# Fitting a minibinder to FliT

The target is FliT, a flagellar protein from Paenibacillus, and the sequence here may be one domain of it. Its binding site is almost entirely helical, mixing nonpolar side chains with charged ones.

Target sequence: MDDNIEYLISKLEDAASQMIGRLQMVSYEELVSYVDERQDIINQLEMKLNVNPPDDRQRARISAIIDSDSAVRRKIELFKNEAADWLQQKERKKVQRNAYESVYQQPDSILLDQKK

The starting binder has 77 residues and meets FliT mainly through its first two helices.

Starting sequence: MKKAKKIKEEFEKFIVESFELLTKAINLLKESGDEELISAVEKLIKIFKLFSKVNKFEFILGLFIIPEEKEEENEKK

This is the structural model for those sequences.
Amino acid sequence: MDDNIEYLISKLEDAASQMIGRLQMVSYEELVSYVDERQDIINQLEMKLNVNPPDDRQRARISAIIDSDSAVRRKIELFKNEAADWLQQKERKKVQRNAYESVYQQPDSILLDQKK
Amino acid sequence: MKKAKKIKEEFEKFIVESFELLTKAINLLKESGDEELISAVEKLIKIFKLFSKVNKFEFILGLFIIPEEKEEENEKK
Repeated sequence: MDDNIEYLISKLEDAASQMIGRLQMVSYEELVSYVDERQDIINQLEMKLNVNPPDDRQRARISAIIDSDSAVRRKIELFKNEAADWLQQKERKKVQRNAYESVYQQPDSILLDQKK
Repeated sequence: MKKAKKIKEEFEKFIVESFELLTKAINLLKESGDEELISAVEKLIKIFKLFSKVNKFEFILGLFIIPEEKEEENEKK
């Protein structure tokens, strides 16, 4: 009863609530900080729960915290998709540049006035 | 039950897609040496690690929130 399990769950609940409330505007670095800071709390909670298994209410609270991670995972996928879009655009610009350089890699007189 | 299976499938899909993106970025880097591509590779690796840490949380604590037949099976012996 007097262990830190309630405290640790409350810390995870508070952190999750704050992150979810601002998730739309969060930067990659802020999300990394959230995940890293949470990891220590999770490790401590794991150690406590191995000794004192959770009751039904604690299970429900932990389950809700885990469920909130679905939105966090979706945000991480958005970062991945942004990188994917950037790489796709970079690939397209490379193709355009190569076509342009193919025309302009010849001597200047050829580029200015190609008789053939 | 099905939640754990969904999380594993989601993780596996993310890994495959991230590997494909890294391969594309590395191939582009080999052709150009663009410093922005180096930064993109580093960021993709960090994004993959971040996703893995989030899924590790589910695996660690998910074991404690599944109150299923494990206890009922023990009663049956």

Every structure and binding effect described here is computed, not measured. Each step makes one or two replacements in the current lead, the best design so far.

## Step 1: Phe51Tyr

Which direction does predicted binding move with Phe51Tyr? Nowhere; it stays about flat. On the binder's second helix, either ring rests against FliT's Arg73 and Ile76, so the added hydroxyl finds no new partner. The starting design remains the current lead.

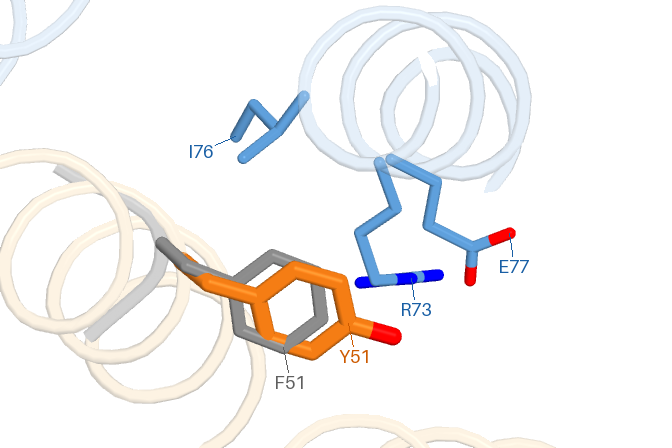
Phe51Tyr, with the old side chain gray, the new one orange, and FliT's Arg73, Ile76 and Glu77 blue. Here and below, any dashes link polar atoms that lie close in one sampled model; the discussion ignores those that don't recur across predictions.

## Step 2: Lys43Tyr and Phe57Asp

How should Lys43Tyr with Phe57Asp rank against the current lead in predicted binding? Above it. On the second helix, Lys43 has no lasting partner, whereas tyrosine reaches FliT's Tyr28 and Ala83. Binder Phe57 lies against the target's Arg38, Ile42, Ile65, Ile66 and Asp69; aspartate keeps Ile42, forms a salt bridge with Arg38 and hydrogen-bonds to Gln39.

A carboxylate plausibly suits this partly polar patch, but neither replacement can be credited alone. Both are carried forward.

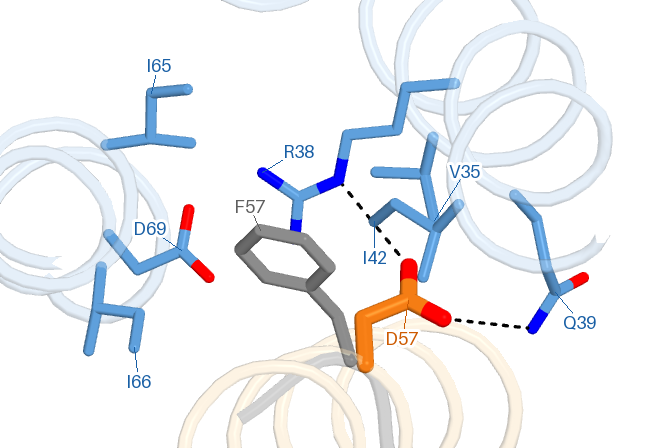
Phe57Asp among target residues including Arg38, Gln39 and Ile42.

## Step 3: Lys3Trp and Ile47Tyr

Are Lys3Trp and Ile47Tyr together a help, a hindrance or neither for modelled binding? A major hindrance. First-helix position 3 trades a glancing contact with FliT's Asp67 for packing against Ile66. Second-helix position 47 keeps the target's Phe79 but exchanges Lys80 for Tyr28 and Ile76. Either ring may be too bulky, and neither is kept.

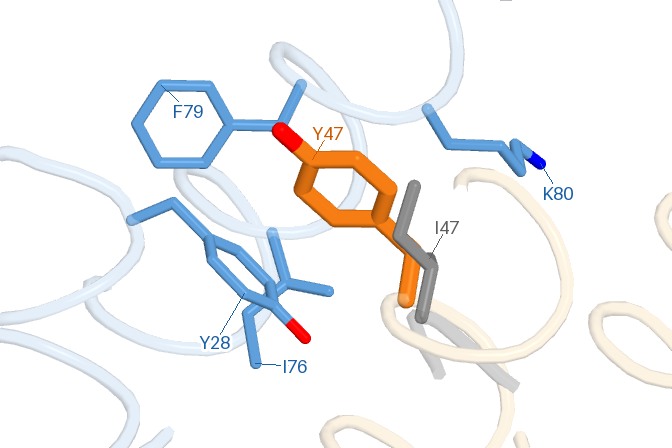
Ile47Tyr beside FliT's Tyr28, Ile76, Phe79 and Lys80.

## Step 4: Glu10Ala and Leu50Lys

Where does computed binding go with Glu10Ala and Leu50Lys? Sharply downward. In the current lead, Glu10 pairs with FliT's Arg73, and Leu50 nestles among its Tyr28, Leu31, Val32, Val35 and Ile76. The variant cannot be placed reliably, so its contacts are unknown. Removing a salt bridge and putting charge into a greasy pocket could both be costly. The pair is dropped.

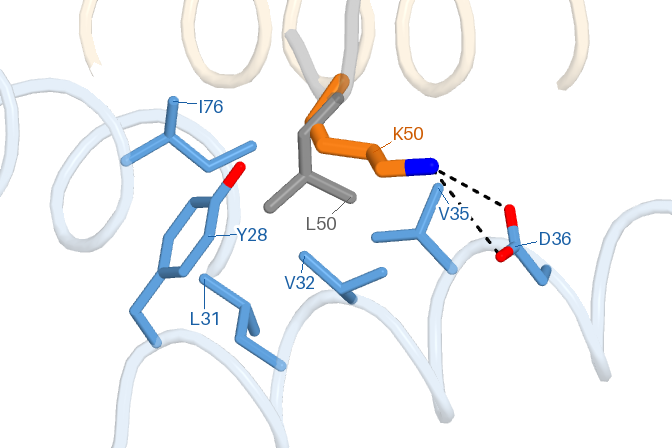
Leu50Lys with FliT's Tyr28, Leu31, Val32, Val35, Asp36 and Ile76.

## Step 5: Phe51Tyr

Where does Phe51Tyr rank in predicted binding when the current lead carries Tyr43 and Asp57? Above that lead, and it is carried forward. The ring still lies against FliT's Arg73 and Ile76, so the contacts do not explain the gain. The same replacement is neutral in step 1, which suggests that its value depends on the rest of the binder.

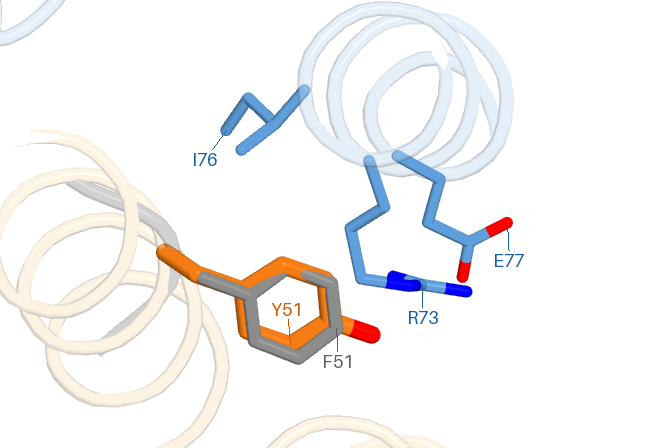
Phe51Tyr beside FliT's Arg73, Ile76 and Glu77.

## Step 6: Asn55Ser and Ile65Val

What is your verdict on Asn55Ser with Ile65Val? A large hindrance to predicted binding. On the second helix, Asn55 has no regular partner, and serine only grazes FliT's Arg73. Binder Ile65 spans the target's Arg59, Ile62, Ser63 and Ile66, while the shorter valine retains just Ile62 and Ser63. Lost packing is a plausible cause, though serine may contribute. Neither stays.

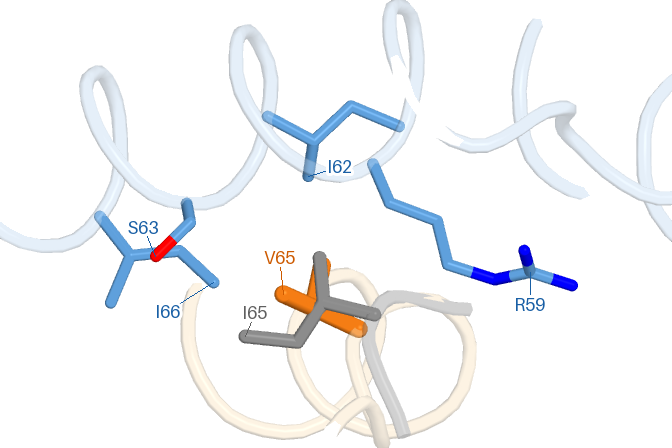
Binder Ile65Val with FliT's Arg59, Ile62, Ser63 and Ile66.

## Step 7: Lys24Arg

Which way does Lys24Arg move modelled binding? Hardly at all. Arginine preserves this first-helix salt bridge to FliT's Glu91 and adds contact with Leu87. Either positive side chain seems to serve, and the current lead keeps lysine.

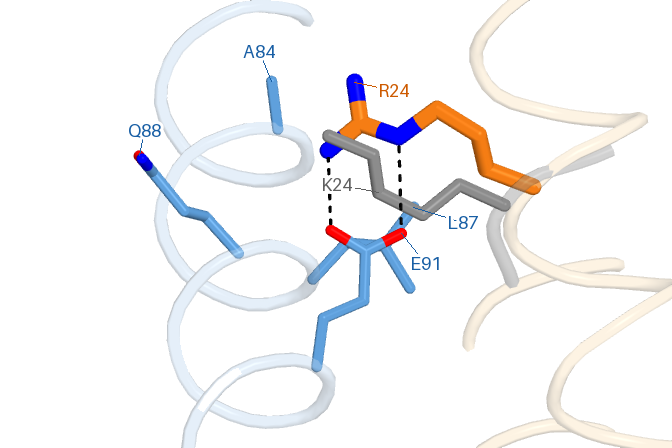
Lys24Arg near FliT's Ala84, Leu87, Gln88 and Glu91.

## Step 8: Asp34Tyr

How should Asp34Tyr rank in computed binding? Far below the current lead. Asp34, in the loop between the binder's first two helices, forms a salt bridge with FliT's Lys90. Uncharged tyrosine finds no stable partner, so losing the charge pair probably matters. Aspartate stays.

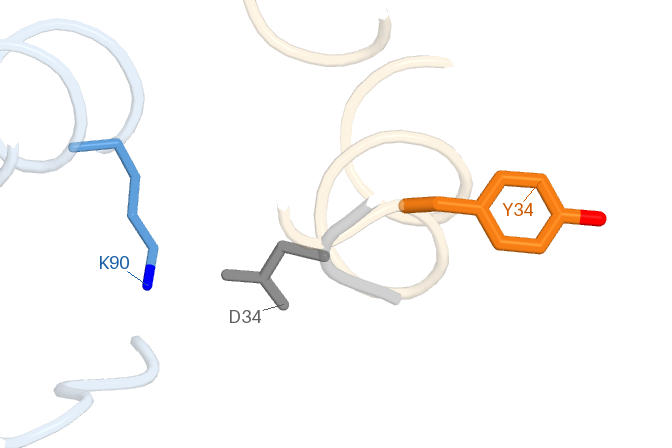
Asp34Tyr with FliT's Lys90.

## Step 9: Glu42Lys

Does Glu42Lys help predicted binding, hinder it, or do neither? It hinders it greatly and is discarded. Neither side chain at this second-helix position holds a contact with FliT, so direct contacts offer no explanation. Reversing the charge might disturb the binder's own helix or its longer-range electrostatics.

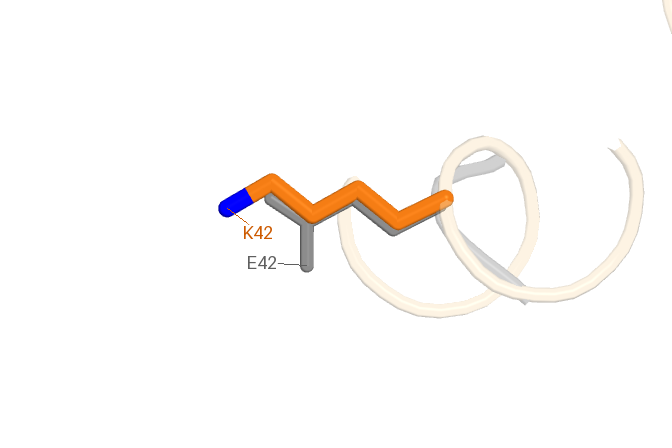
Glu42Lys, with no target residue near enough to draw.

## Step 10: Leu37Val and Lys53Arg

In which direction do Leu37Val and Lys53Arg take expected binding? Steeply downward. On the second helix, position 37 keeps FliT's Trp86 and adds Lys90. Position 53 keeps the target's Val35 and the salt bridge to Asp36, adding a hydrogen bond to Gln39. These gains leave the decline unexplained, although valine's branched shape generally suits helices less well than leucine's. Both are set aside.

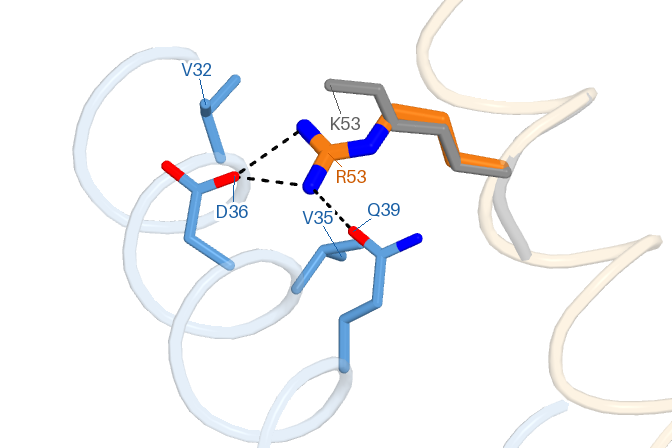
Lys53Arg beside FliT's Val32, Val35, Asp36 and Gln39.

## Step 11: Glu58Gln and Phe64His

Where would you rank Glu58Gln with Phe64His for predicted binding? Below the current lead, which stands. On the second helix, Glu58 pairs with FliT's Arg73 while sitting near the like-charged Asp69; glutamine gives up both and touches Ile66. Binder Phe64 covers the target's Glu46, Leu49, Asn50 and Pro54, but the smaller, more polar histidine reaches only Glu46 and Leu49. The lost salt bridge or the reduced coverage could be responsible.

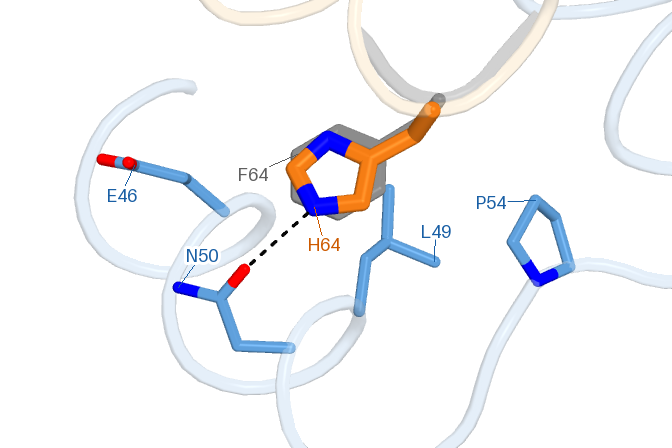
Phe64His with FliT's Glu46, Leu49, Asn50 and Pro54.

## Step 12: Leu21Phe

Is Leu21Phe a help, a hindrance or neither? A severe hindrance to modelled binding. Leu21, on the first helix, fits against FliT's Lys80, Ala84 and Leu87. Phenylalanine holds none of these, and binder Phe14 also loses the target's Ile76 and Glu77. The larger ring may push the helix out of position. Leucine stays.

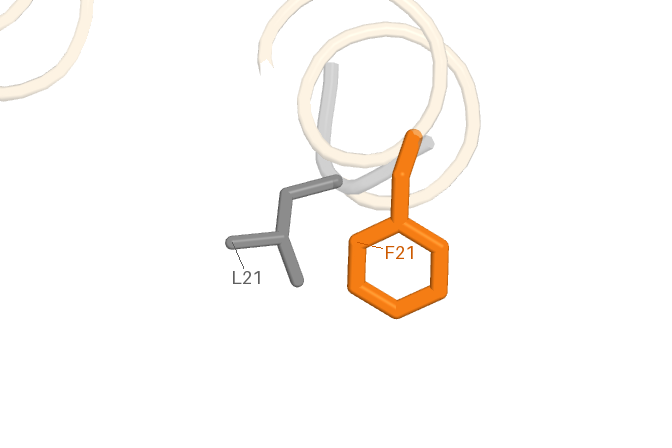
Leu21Phe, with the old binder overlaid on the new pose and no target residue close enough to draw.

## Step 13: Ala25Gln

Which way does computed binding move with Ala25Gln? Far downward. Ala25 touches FliT's Leu87, while glutamine settles on nothing. Along the same first helix, binder Lys3 and Glu10 lose their salt bridges to the target's Asp67 and Arg73. A small side chain may be what lets this helix lie close, and alanine is retained.

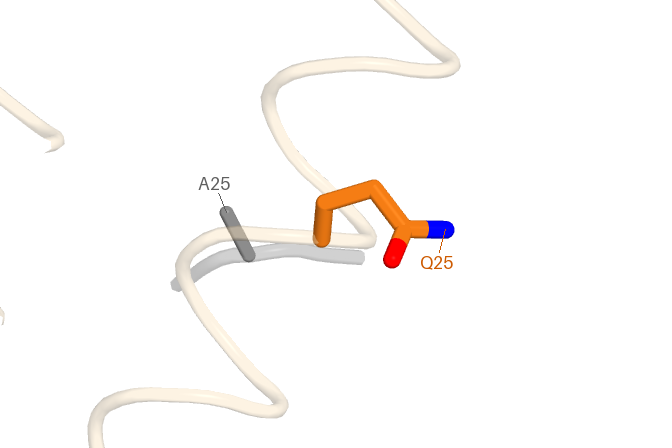
Ala25Gln, with the old binder superimposed on the new pose and no target residue within drawing range.

## Step 14: Ala40Gln

How does Ala40Gln rank in predicted binding? Far below the current lead. Both side chains on the second helix meet FliT's Trp86, so the contacts give no clear reason. A longer, polar side chain may fit poorly against that broad ring. Alanine stays.

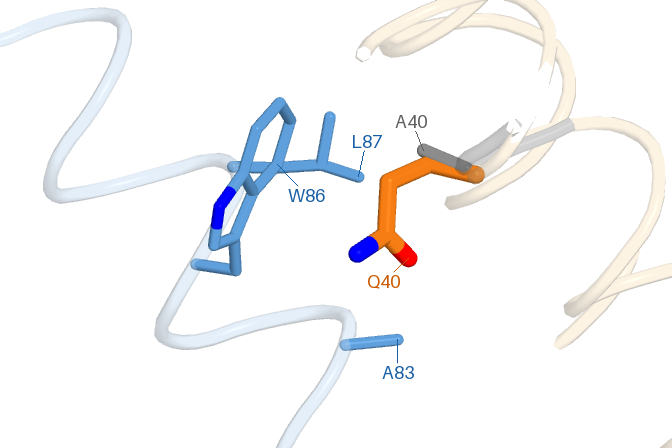
Ala40Gln beside FliT's Ala83, Trp86 and Leu87.

## Step 15: Ile47Trp

What verdict would you give Ile47Trp? A large hindrance to expected binding. Tryptophan keeps isoleucine's contacts with FliT's Phe79 and Lys80 and adds Tyr28, Leu31 and Ile76. Meanwhile binder Phe14 loses the target's Ile76 and Glu77. The big ring may crowd its neighbors, which would also fit the result with tyrosine in step 3. Isoleucine remains.

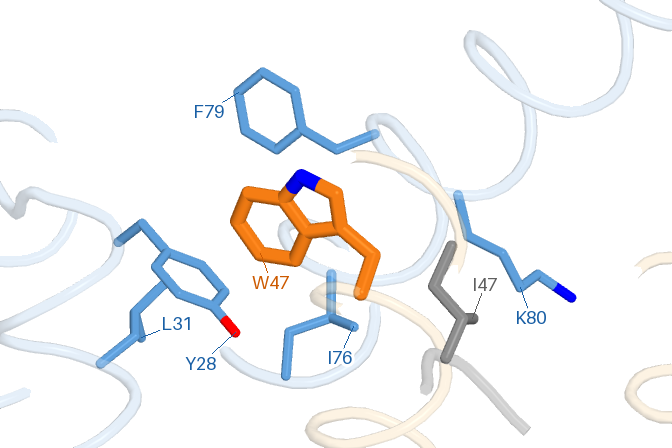
Ile47Trp among FliT's Tyr28, Leu31, Ile76, Phe79 and Lys80.

## Step 16: Lys24Asn

Where does Lys24Asn send predicted binding? Sharply downward. Short, neutral asparagine loses the salt bridge to FliT's Glu91 and finds no substitute. Since arginine is tolerated here, reach and positive charge appear to be what count. Lysine stays.

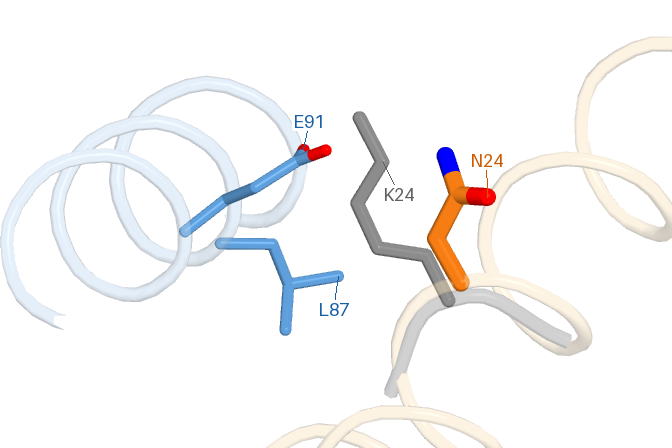
Lys24Asn with FliT's Leu87 and Glu91.

## What FliT wants from a binder

The best design overall comes from step 5. It carries Lys43Tyr, Phe51Tyr and Phe57Asp, and its predicted binding is far better than the starting design's, with a confidently modelled interface.

Final sequence: MKKAKKIKEEFEKFIVESFELLTKAINLLKESGDEELISAVEYLIKIFKLYSKVNKDEFILGLFIIPEEKEEENEKK

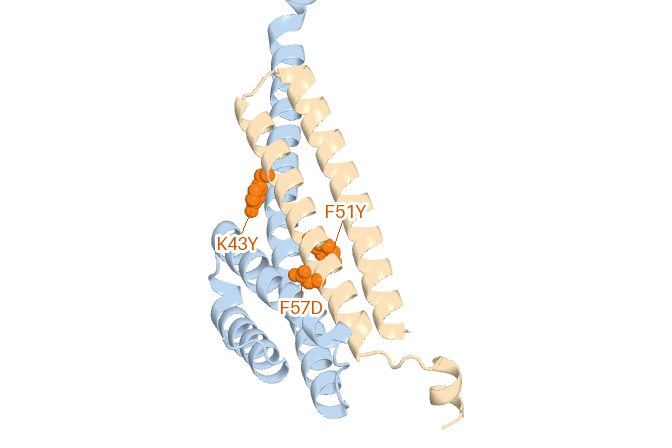
The final complex, with FliT pale blue, the binder pale orange, and side chains that differ from the start as orange spheres.

The predictions favor a nonpolar face of closely fitted side chains. On the binder, that means Phe14 and Leu21 on the first helix, Ile47 on the second, and small alanines at 25 and 40, opposite FliT's Leu87 and Trp86. Binder Leu50, Phe64 and Ile65 also appear to carry the interface, although each is changed only alongside another residue.

Around that face, the predictions favor complementary charges: a long positive side chain at binder position 24 for FliT's Glu91, and aspartate at binder position 34 for FliT's Lys90. They also favor binder Asp57, facing the target's Arg38, together with Tyr43, and then Tyr51 once that pair is present.

They argue against large rings at binder positions 21 and 47, glutamine at 25 or 40, lysine at 42, and probably charge at 50. Extra contacts alone are a poor guide, since a side chain can touch more of FliT while predicted binding falls.